Minibinder design against a YoeB family toxin

The starting design is a helical minibinder of 81 residues that rests its first and third helices on a YoeB family toxin from a type II toxin-antitoxin system of Loigolactobacillus. Every structure and outcome here is a computed prediction, not a laboratory measurement.

Target sequence: MGNFKVLEHHSITKQRTKLAQAQLLNIYEHILDQLADNPFTQNYQMELLEPRNKRPKTYSMRINNQHRVVYTVDKATKTVRVWSAWTHYEKTVKQLKQ

Starting design: QGLSDDEIEEQMTNIMLNFAKEMKKQKGIPLDEAEEQLENRLEAFGEKQGLVSEEDEIFFESILYYNIHQFKKIFKIIQSQ

Folding the sequences together gives this model.
């Protein structure tokens, strides 16, 4: 058991199905294990998202070139909340190259 | 009932993508100005969704921050052309 409780937003249920179909569910679950152990590590190309000043900070970790895990951390309760894992990045990049 | 969470996330991606296409045609705009314009569009979209719970607001804001972050990466590519 790691130091943080990891809670998935209900939208993740359908996204888990998409991740499994793309053979990405294993890496997603490894990212969740990392979040439970230490959500602030630089592993998985972790990035701090903006704005930094007004809300619980939002972060992302990389599943692959196409998808990210978007999460927030509440240090007071040691809770990580995962908001998205199927971020449509491939669709966006493909459309911009046209 | 309004848009589902999946539809909200997809629509926010589409808003960002369409805005990036506009910026591709309007070279010379500073990044901070472009970010502010995109943020305003995404926030206006969120206000129309009738978000009522703290969880819905944090969900929306997390996806908004992700889209702004991705836009910044795309804008740097467009600006380097």
């Amino acid at each position: 058991m790691g130091n943080f409780k990891v809670l998935e937003h209900h939208s993740i249920t359908k996204q888990r199905t998409k991740l499994a179909q793309a053979q990405l569910l294993n890496i997603y679950e490894h990212i969740l294990d990392q979040l439970a152990d230490n959500p602030f590590t630089q592993n998985y190309q972790m990035e701090l998202l903006e704005p930094r000043n007004k809300r619980p900070k939002t972060y992302s970790m990389r599943i692959n070139n196409q998808h990210r895990v978007v999460y927030t951390v509440d240090k007071a309760t040691k809770t990580v909340r995962v908001w998205s894992a199927w971020t449509h990045y491939e669709k966006t990049v493909k459309q911009l190259k046209q | 009932q309004g848009l589902s969470d999946d539809e909200i996330e997809e629509q926010m991606t589409n808003i960002m993508l369409n805005f990036a296409k506009e910026m591709k045609k309007q070279k010379g705009i500073p990044l901070d100005e472009a970010e502010e314009q995109l943020e305003n569009r995404l926030e206006a979209f969120g206000e129309k969704q009738g978000l009522v719970s703290e969880e819905d607001e944090i969900f929306f804001e997390s996806i908004l921050y992700y889209n702004i972050h991705q836009f910044k990466k795309i804008f740097k590519i467009i600006q380097s052309q």

Binder helix 1 hydrogen bonds to target His10 and Ser84 through Asp5 and Glu9, then runs past target Thr92 and Leu96. On binder helix 3, Glu55, Ile58, Phe59 and Ser62 surround target Trp83. Farther along, binder Tyr66 lies against target Arg68, while binder His69 and Lys73 engage target Glu47. Each trial mutates the reference, the best binder so far, which is initially this design.

Trial 1. F59L with K73E is predicted to weaken binding greatly. Binder Phe59 touches target His9 and Trp83, whereas leucine reaches only Trp83. Reversing the charge at binder position 73 gains a salt bridge to target Arg68 but replaces the one to target Glu47 with two neighbouring negative charges. Either mutation could be responsible, and neither is kept.

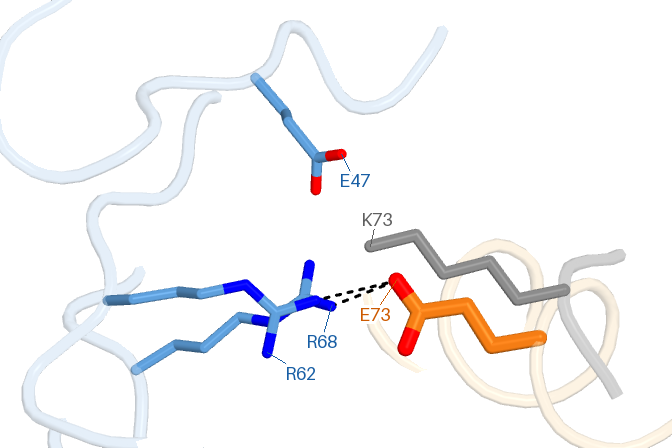
K73E beside target Glu47, Arg62 and Arg68, with the old side chain gray, the new one orange and target residues blue. Here and below, any dashes link polar atoms that lie close in one sampled model; the text goes by what most predictions agree on, which may be fewer bonds.

Trial 2. The E61Q, Y66R and K72E changes seem to hurt predicted binding badly. The variant cannot be placed reliably, so its contacts are unknown. Binder Glu61 and Lys72 only graze the target, while Tyr66 sits against target Leu49, Arg68, Val70 and Thr87. An arginine there may be repelled by Arg68. The reference stands.

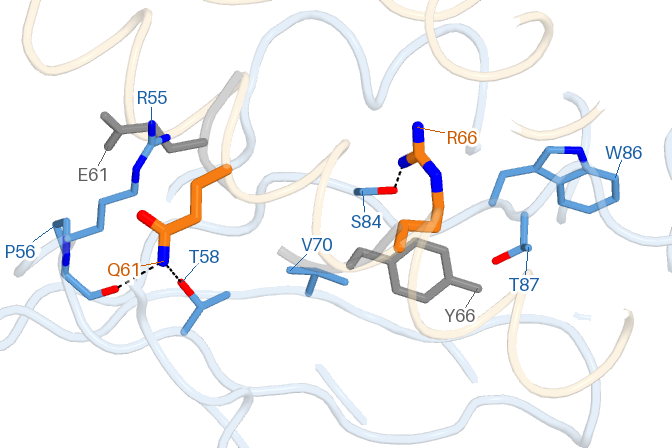
Y66R and E61Q with target Arg55, Thr58, Val70 and Thr87.

Trial 3. The E55Y, F59L and H69N variant, modelled in complex with the target, is seemingly a much weaker binder. It has no dependable placement and is dropped. In the reference, binder Glu55 and Phe59 both cover target His9 and Trp83, and binder His69 hydrogen bonds to target Glu47, so two patches may be disturbed at once.

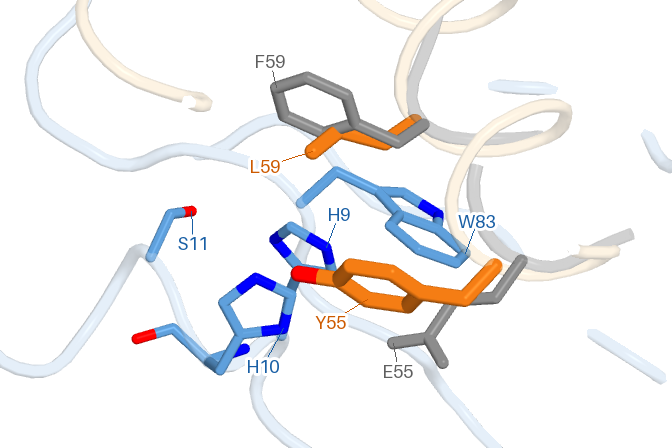
E55Y and F59L, laid onto the reference pose, near target His9, His10, Ser11 and Trp83.

Trial 4. For the N14D, S62M and K72R variant, the predicted interface is far worse, and its position on the target is uncertain. Of the three original binder residues, only Ser62 is well seated on the target, against Trp83. Methionine may be too long for that space, although this trial does not isolate it. None is kept.

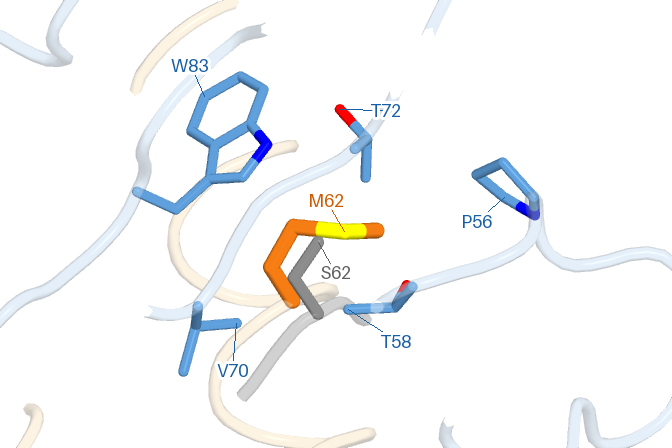
S62M among target Pro56, Thr58, Val70, Thr72 and Trp83.

Trial 5. There is reason to expect that F59I with I74L makes binding much weaker. No clear binding arrangement emerges, and the reference stays. Both mutations preserve hydrophobicity, so shape may matter: one removes the binder's aromatic ring from target His9 and Trp83, and the other alters the branching against target Leu96.

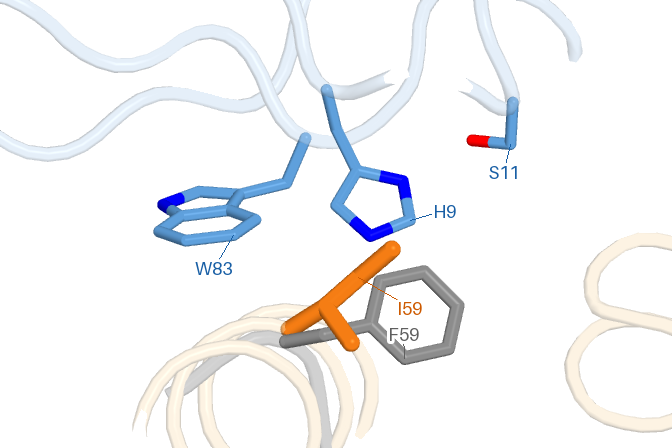
F59I beside target His9, Ser11 and Trp83.

Trial 6. Together, D6N, E35V and E61Q are predicted to improve binding. Binder Asp6 only brushes target Lys14 and Gln15, but Asn6 hydrogen bonds to target Gln15 and the Ser11 backbone, plausibly because an amide can donate as well as accept. Binder Ile58 also gains contact with target Pro56. Binder Val35 and Gln61 have little or no contact, making Asn6 the likeliest contributor, though all three remove negative charge. All enter the reference.

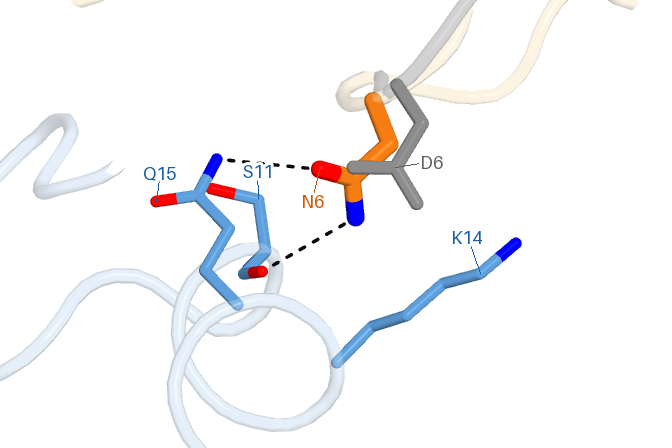
D6N beside target Ser11, Lys14 and Gln15.

Trial 7. The E9K, L17N and F59L changes seem to hurt severely in the prediction, leaving no trustworthy placement. Binder Glu9 hydrogen bonds to target Gln15 and Ser84, and lysine cannot stand in as an acceptor. Asparagine puts a polar group where binder Leu17 meets target Thr92 and Gln95, and the binder again loses the Phe59 ring. The effects cannot be separated, and all three are discarded.

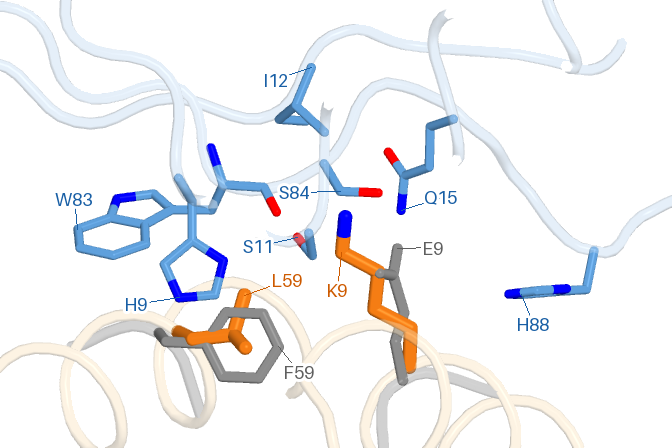
E9K and F59L, laid onto the reference pose, with target His9, Gln15, Trp83 and Ser84.

Trial 8. The Y65L and N67E variant, modelled with the target, is seemingly a stronger binder. In the current reference, binder Tyr65 lies on target Lys54 and Thr58; leucine instead meets target Leu49, Arg52 and Arg55. Binder Glu39 also gains a hydrogen bond to target Asn53 and a salt bridge to target Arg55. The smaller side chain may fit this loop better, though binder Glu67, with no steady contact, could help indirectly. Both are carried forward.

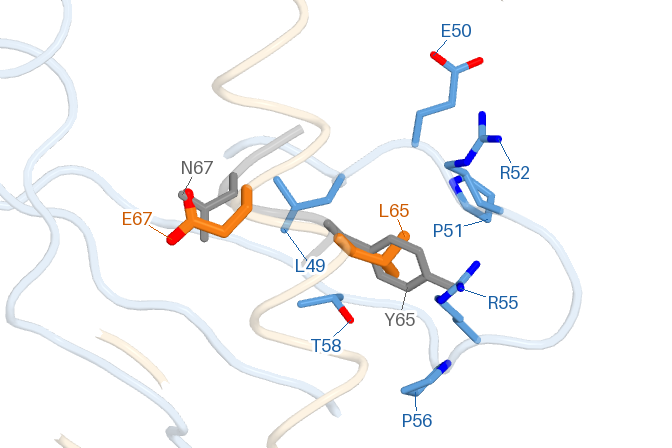
Y65L and N67E with target Leu49, Pro51, Arg52, Arg55 and Thr58.

Trial 9. For the L17V, I58E and Y66E variant, predicted binding is better. Binder Glu66 gives up the tyrosine's contacts with target Leu49 and Thr87 but forms a salt bridge with target Arg68. Binder Glu58 stays on target Trp83, touches target Pro56 and hydrogen bonds to target Thr72, while binder Val17 still meets target Thr92. Helix 1 gains contacts with target His88 and Tyr89, although binder Glu39 loses its hold on the loop. The new polar pairings plausibly outweigh the losses, and all three mutations join the reference.

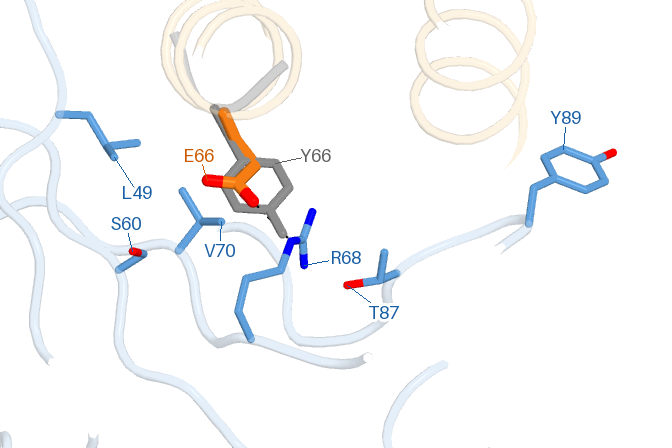
Y66E among target Leu49, Arg68, Val70 and Thr87.

Trial 10. There is reason to expect that E9Q, A34G and S62A make binding weaker. Binder Gln9 keeps the hydrogen bonds to target Gln15 and Ser84 and adds one to the target's Trp86 backbone, but loses the salt bridge that Glu9 now makes with target Arg68. Binder Ala62 still touches target Trp83, yet binder Glu58 loses target Pro56 and Thr72. Glycine at binder position 34 makes no steady contact but might loosen helix 2. The reference is unchanged.

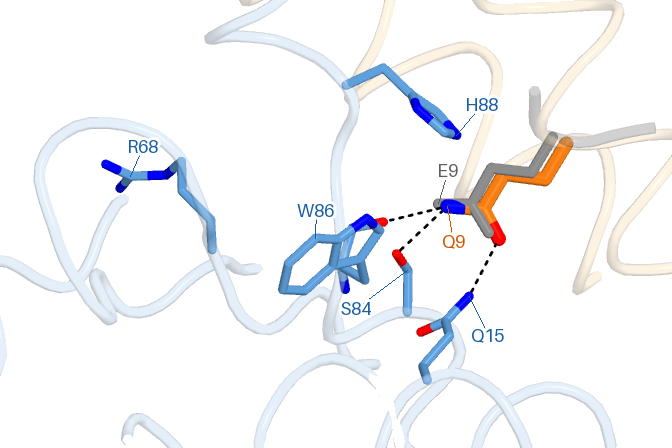
E9Q with target Gln15, Arg68, Ser84, Trp86 and His88.

Trial 11. K25A with S62A is predicted to weaken binding. Binder position 25 has no steady contact either way, which points toward S62A. Alanine again stays on target Trp83, and again binder Glu58 loses target Pro56 and Thr72 while binder Thr13 loses target Tyr89. The repetition suggests that the serine hydroxyl helps seat the surrounding interface. Neither mutation is kept.

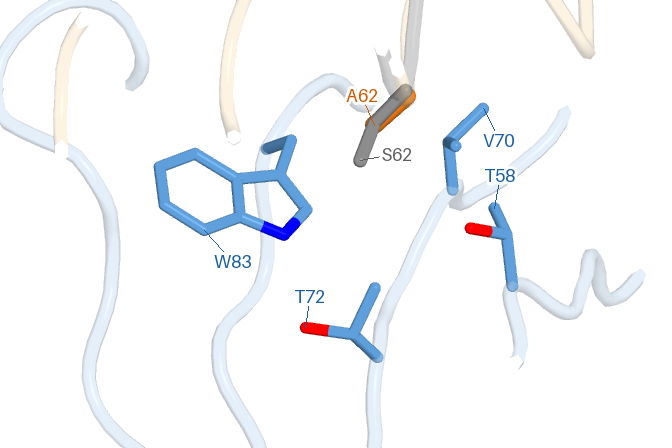
S62A near target Thr58, Val70, Thr72 and Trp83.

Trial 12. The E10L, T13V and I78V changes seem to hurt modelled binding. Binder Leu10 and Val13 keep their predecessors' contacts with target His88 and, for Val13, Tyr89. Binder Val78 loses a glancing contact with target Leu96, binder Lys21 also leaves Leu96, and binder Glu58 leaves target Pro56. These small shifts do not identify a cause. The reference stays.

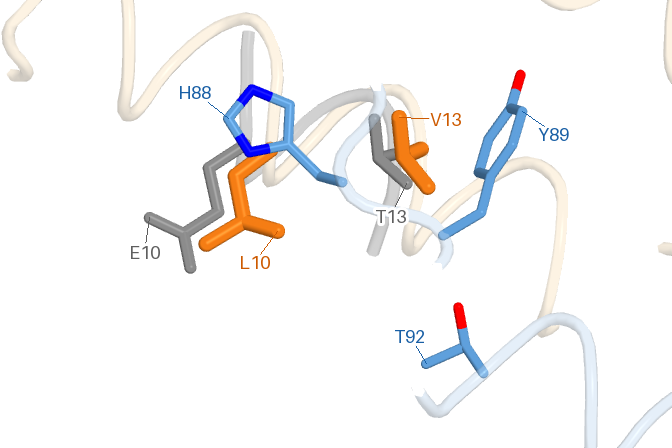
T13V and E10L beside target His88, Tyr89 and Thr92.

Trial 13. The E9Q and E55D variant, modelled in the complex, is seemingly a weaker binder. Binder Gln9 again trades the salt bridge with target Arg68 for a backbone hydrogen bond to target Trp86. Binder Glu55 rests on target His9 and Trp83, whereas the shorter aspartate only skims target Arg81 and Trp83. Lost charge and lost reach may both count, and both mutations are dropped.

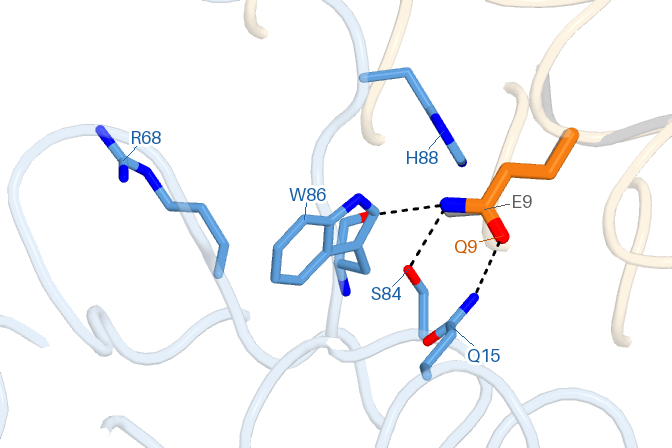
E9Q among target Gln15, Arg68, Ser84, Trp86 and His88.

Trial 14. For the D5A, N6E and L65Y variant, computed binding is worse. Binder Ala5 cannot make the aspartate's hydrogen bonds to target His9 and His10. Binder Glu6 finds a salt bridge with target Lys18 but gives up the bonds to target Ser11 and Gln15. Restoring binder Tyr65 exchanges contacts with target Leu49, Pro51 and Lys54 for Glu50 and Thr58. The new bridge apparently cannot cover these losses, and the reference stands.

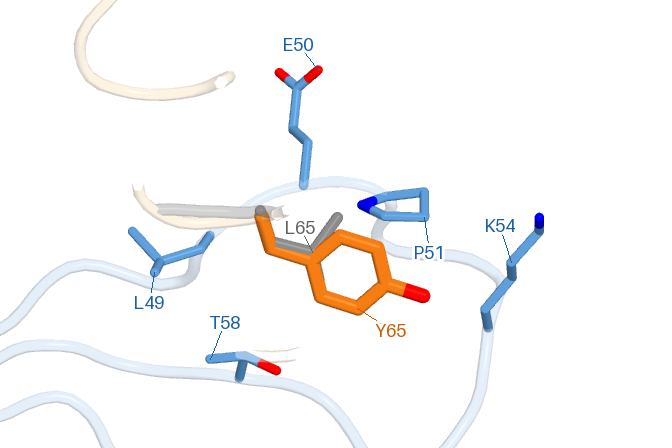
L65Y with target Leu49, Glu50, Pro51, Lys54 and Thr58.

Trial 15. There is reason to expect that V17S, F59Q and H69L make binding far weaker. Binder Ser17 adds hydrogen bonds to target Thr92 and Gln95, and binder Gln59 adds them to target His9, Ser11 and the Trp83 backbone. However, binder Leu69 loses the bond to target Glu47, and helix 1 sheds contacts with target Ser11, His88 and Tyr89. Polar groups must give up water to bind, so their new bonds may not repay the lost hydrophobic surface. None is kept.

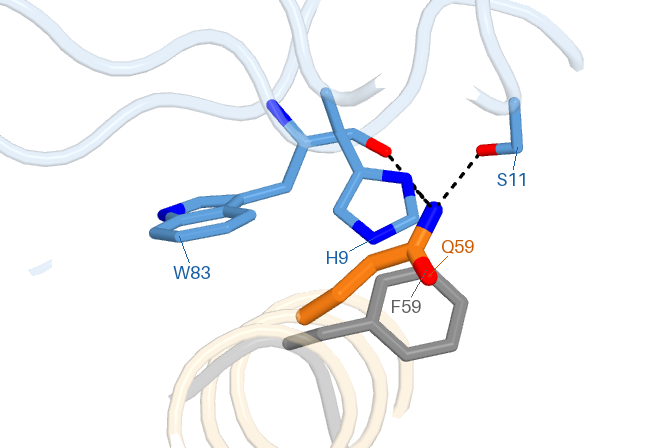
F59Q beside target His9, Ser11 and Trp83.

Trial 16. Together, E55W, L65F and H69N are predicted to weaken binding greatly. Binder Trp55 retains target His9 and Trp83 and adds Arg81. Binder Phe65, like tyrosine, leaves target Leu49 for Glu50 and Thr58. Binder Asn69 still touches target Leu49 but loses the hydrogen bond to target Glu47. The last two mutations echo earlier setbacks and are the likelier causes. The reference is retained.

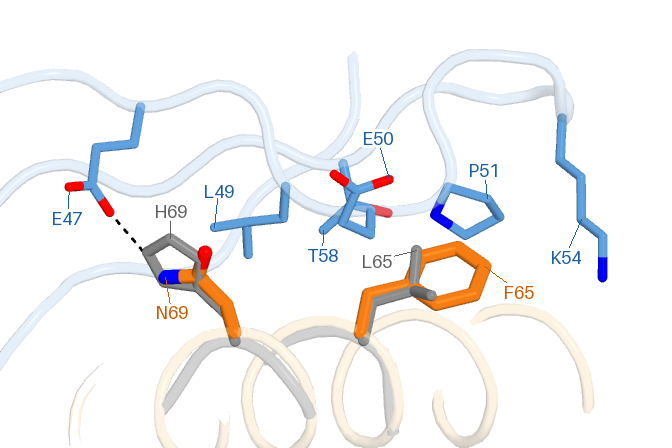
L65F and H69N with target Glu47, Leu49, Glu50, Pro51 and Thr58.

The best design overall is the one from trial 9, carrying D6N, L17V, E35V, I58E, E61Q, Y65L, Y66E and N67E. It is predicted to bind far better than the starting design, and its interface is modelled with confidence.

Final design: QGLSDNEIEEQMTNIMVNFAKEMKKQKGIPLDEAVEQLENRLEAFGEKQGLVSEEDEEFFQSILLEEIHQFKKIFKIIQSQ

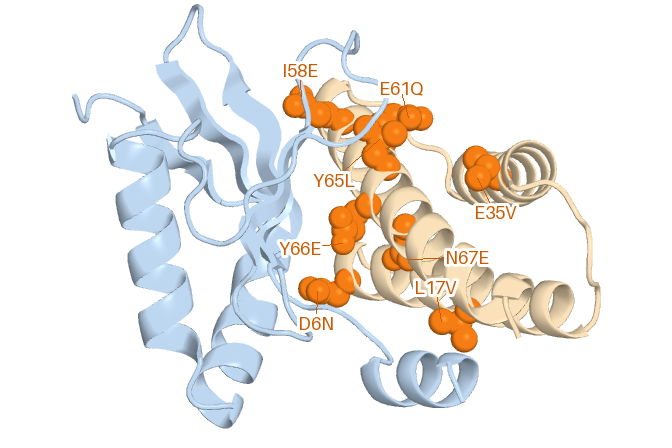
The final complex, with the target pale blue, the binder pale orange and side chains that differ from the start as orange spheres.

The predictions favor a binder that covers target His9 and Trp83 with an aromatic Phe59 and a long Glu55, with Glu58 and a small, polar Ser62 completing the contact around Trp83. They favor acidic side chains at binder positions 9 and 66 facing target Arg68, and binder His69 and Lys73 facing target Glu47. Leucine at binder position 65 suits the loop around target Leu49. On helix 1, binder Asp5 and Asn6 supply hydrogen bonds to target His9, His10, Ser11 and Gln15, and a hydrophobic residue at position 17 meets target Thr92.

In the binder, the predictions argue against replacing Phe59 or His69, removing the negative charge at 9, putting alanine or methionine at 62, using an aromatic ring at 65, or setting like charges against target Glu47 or Arg68. Because every trial combines mutations, these preferences are inferences, firmest where several trials agree.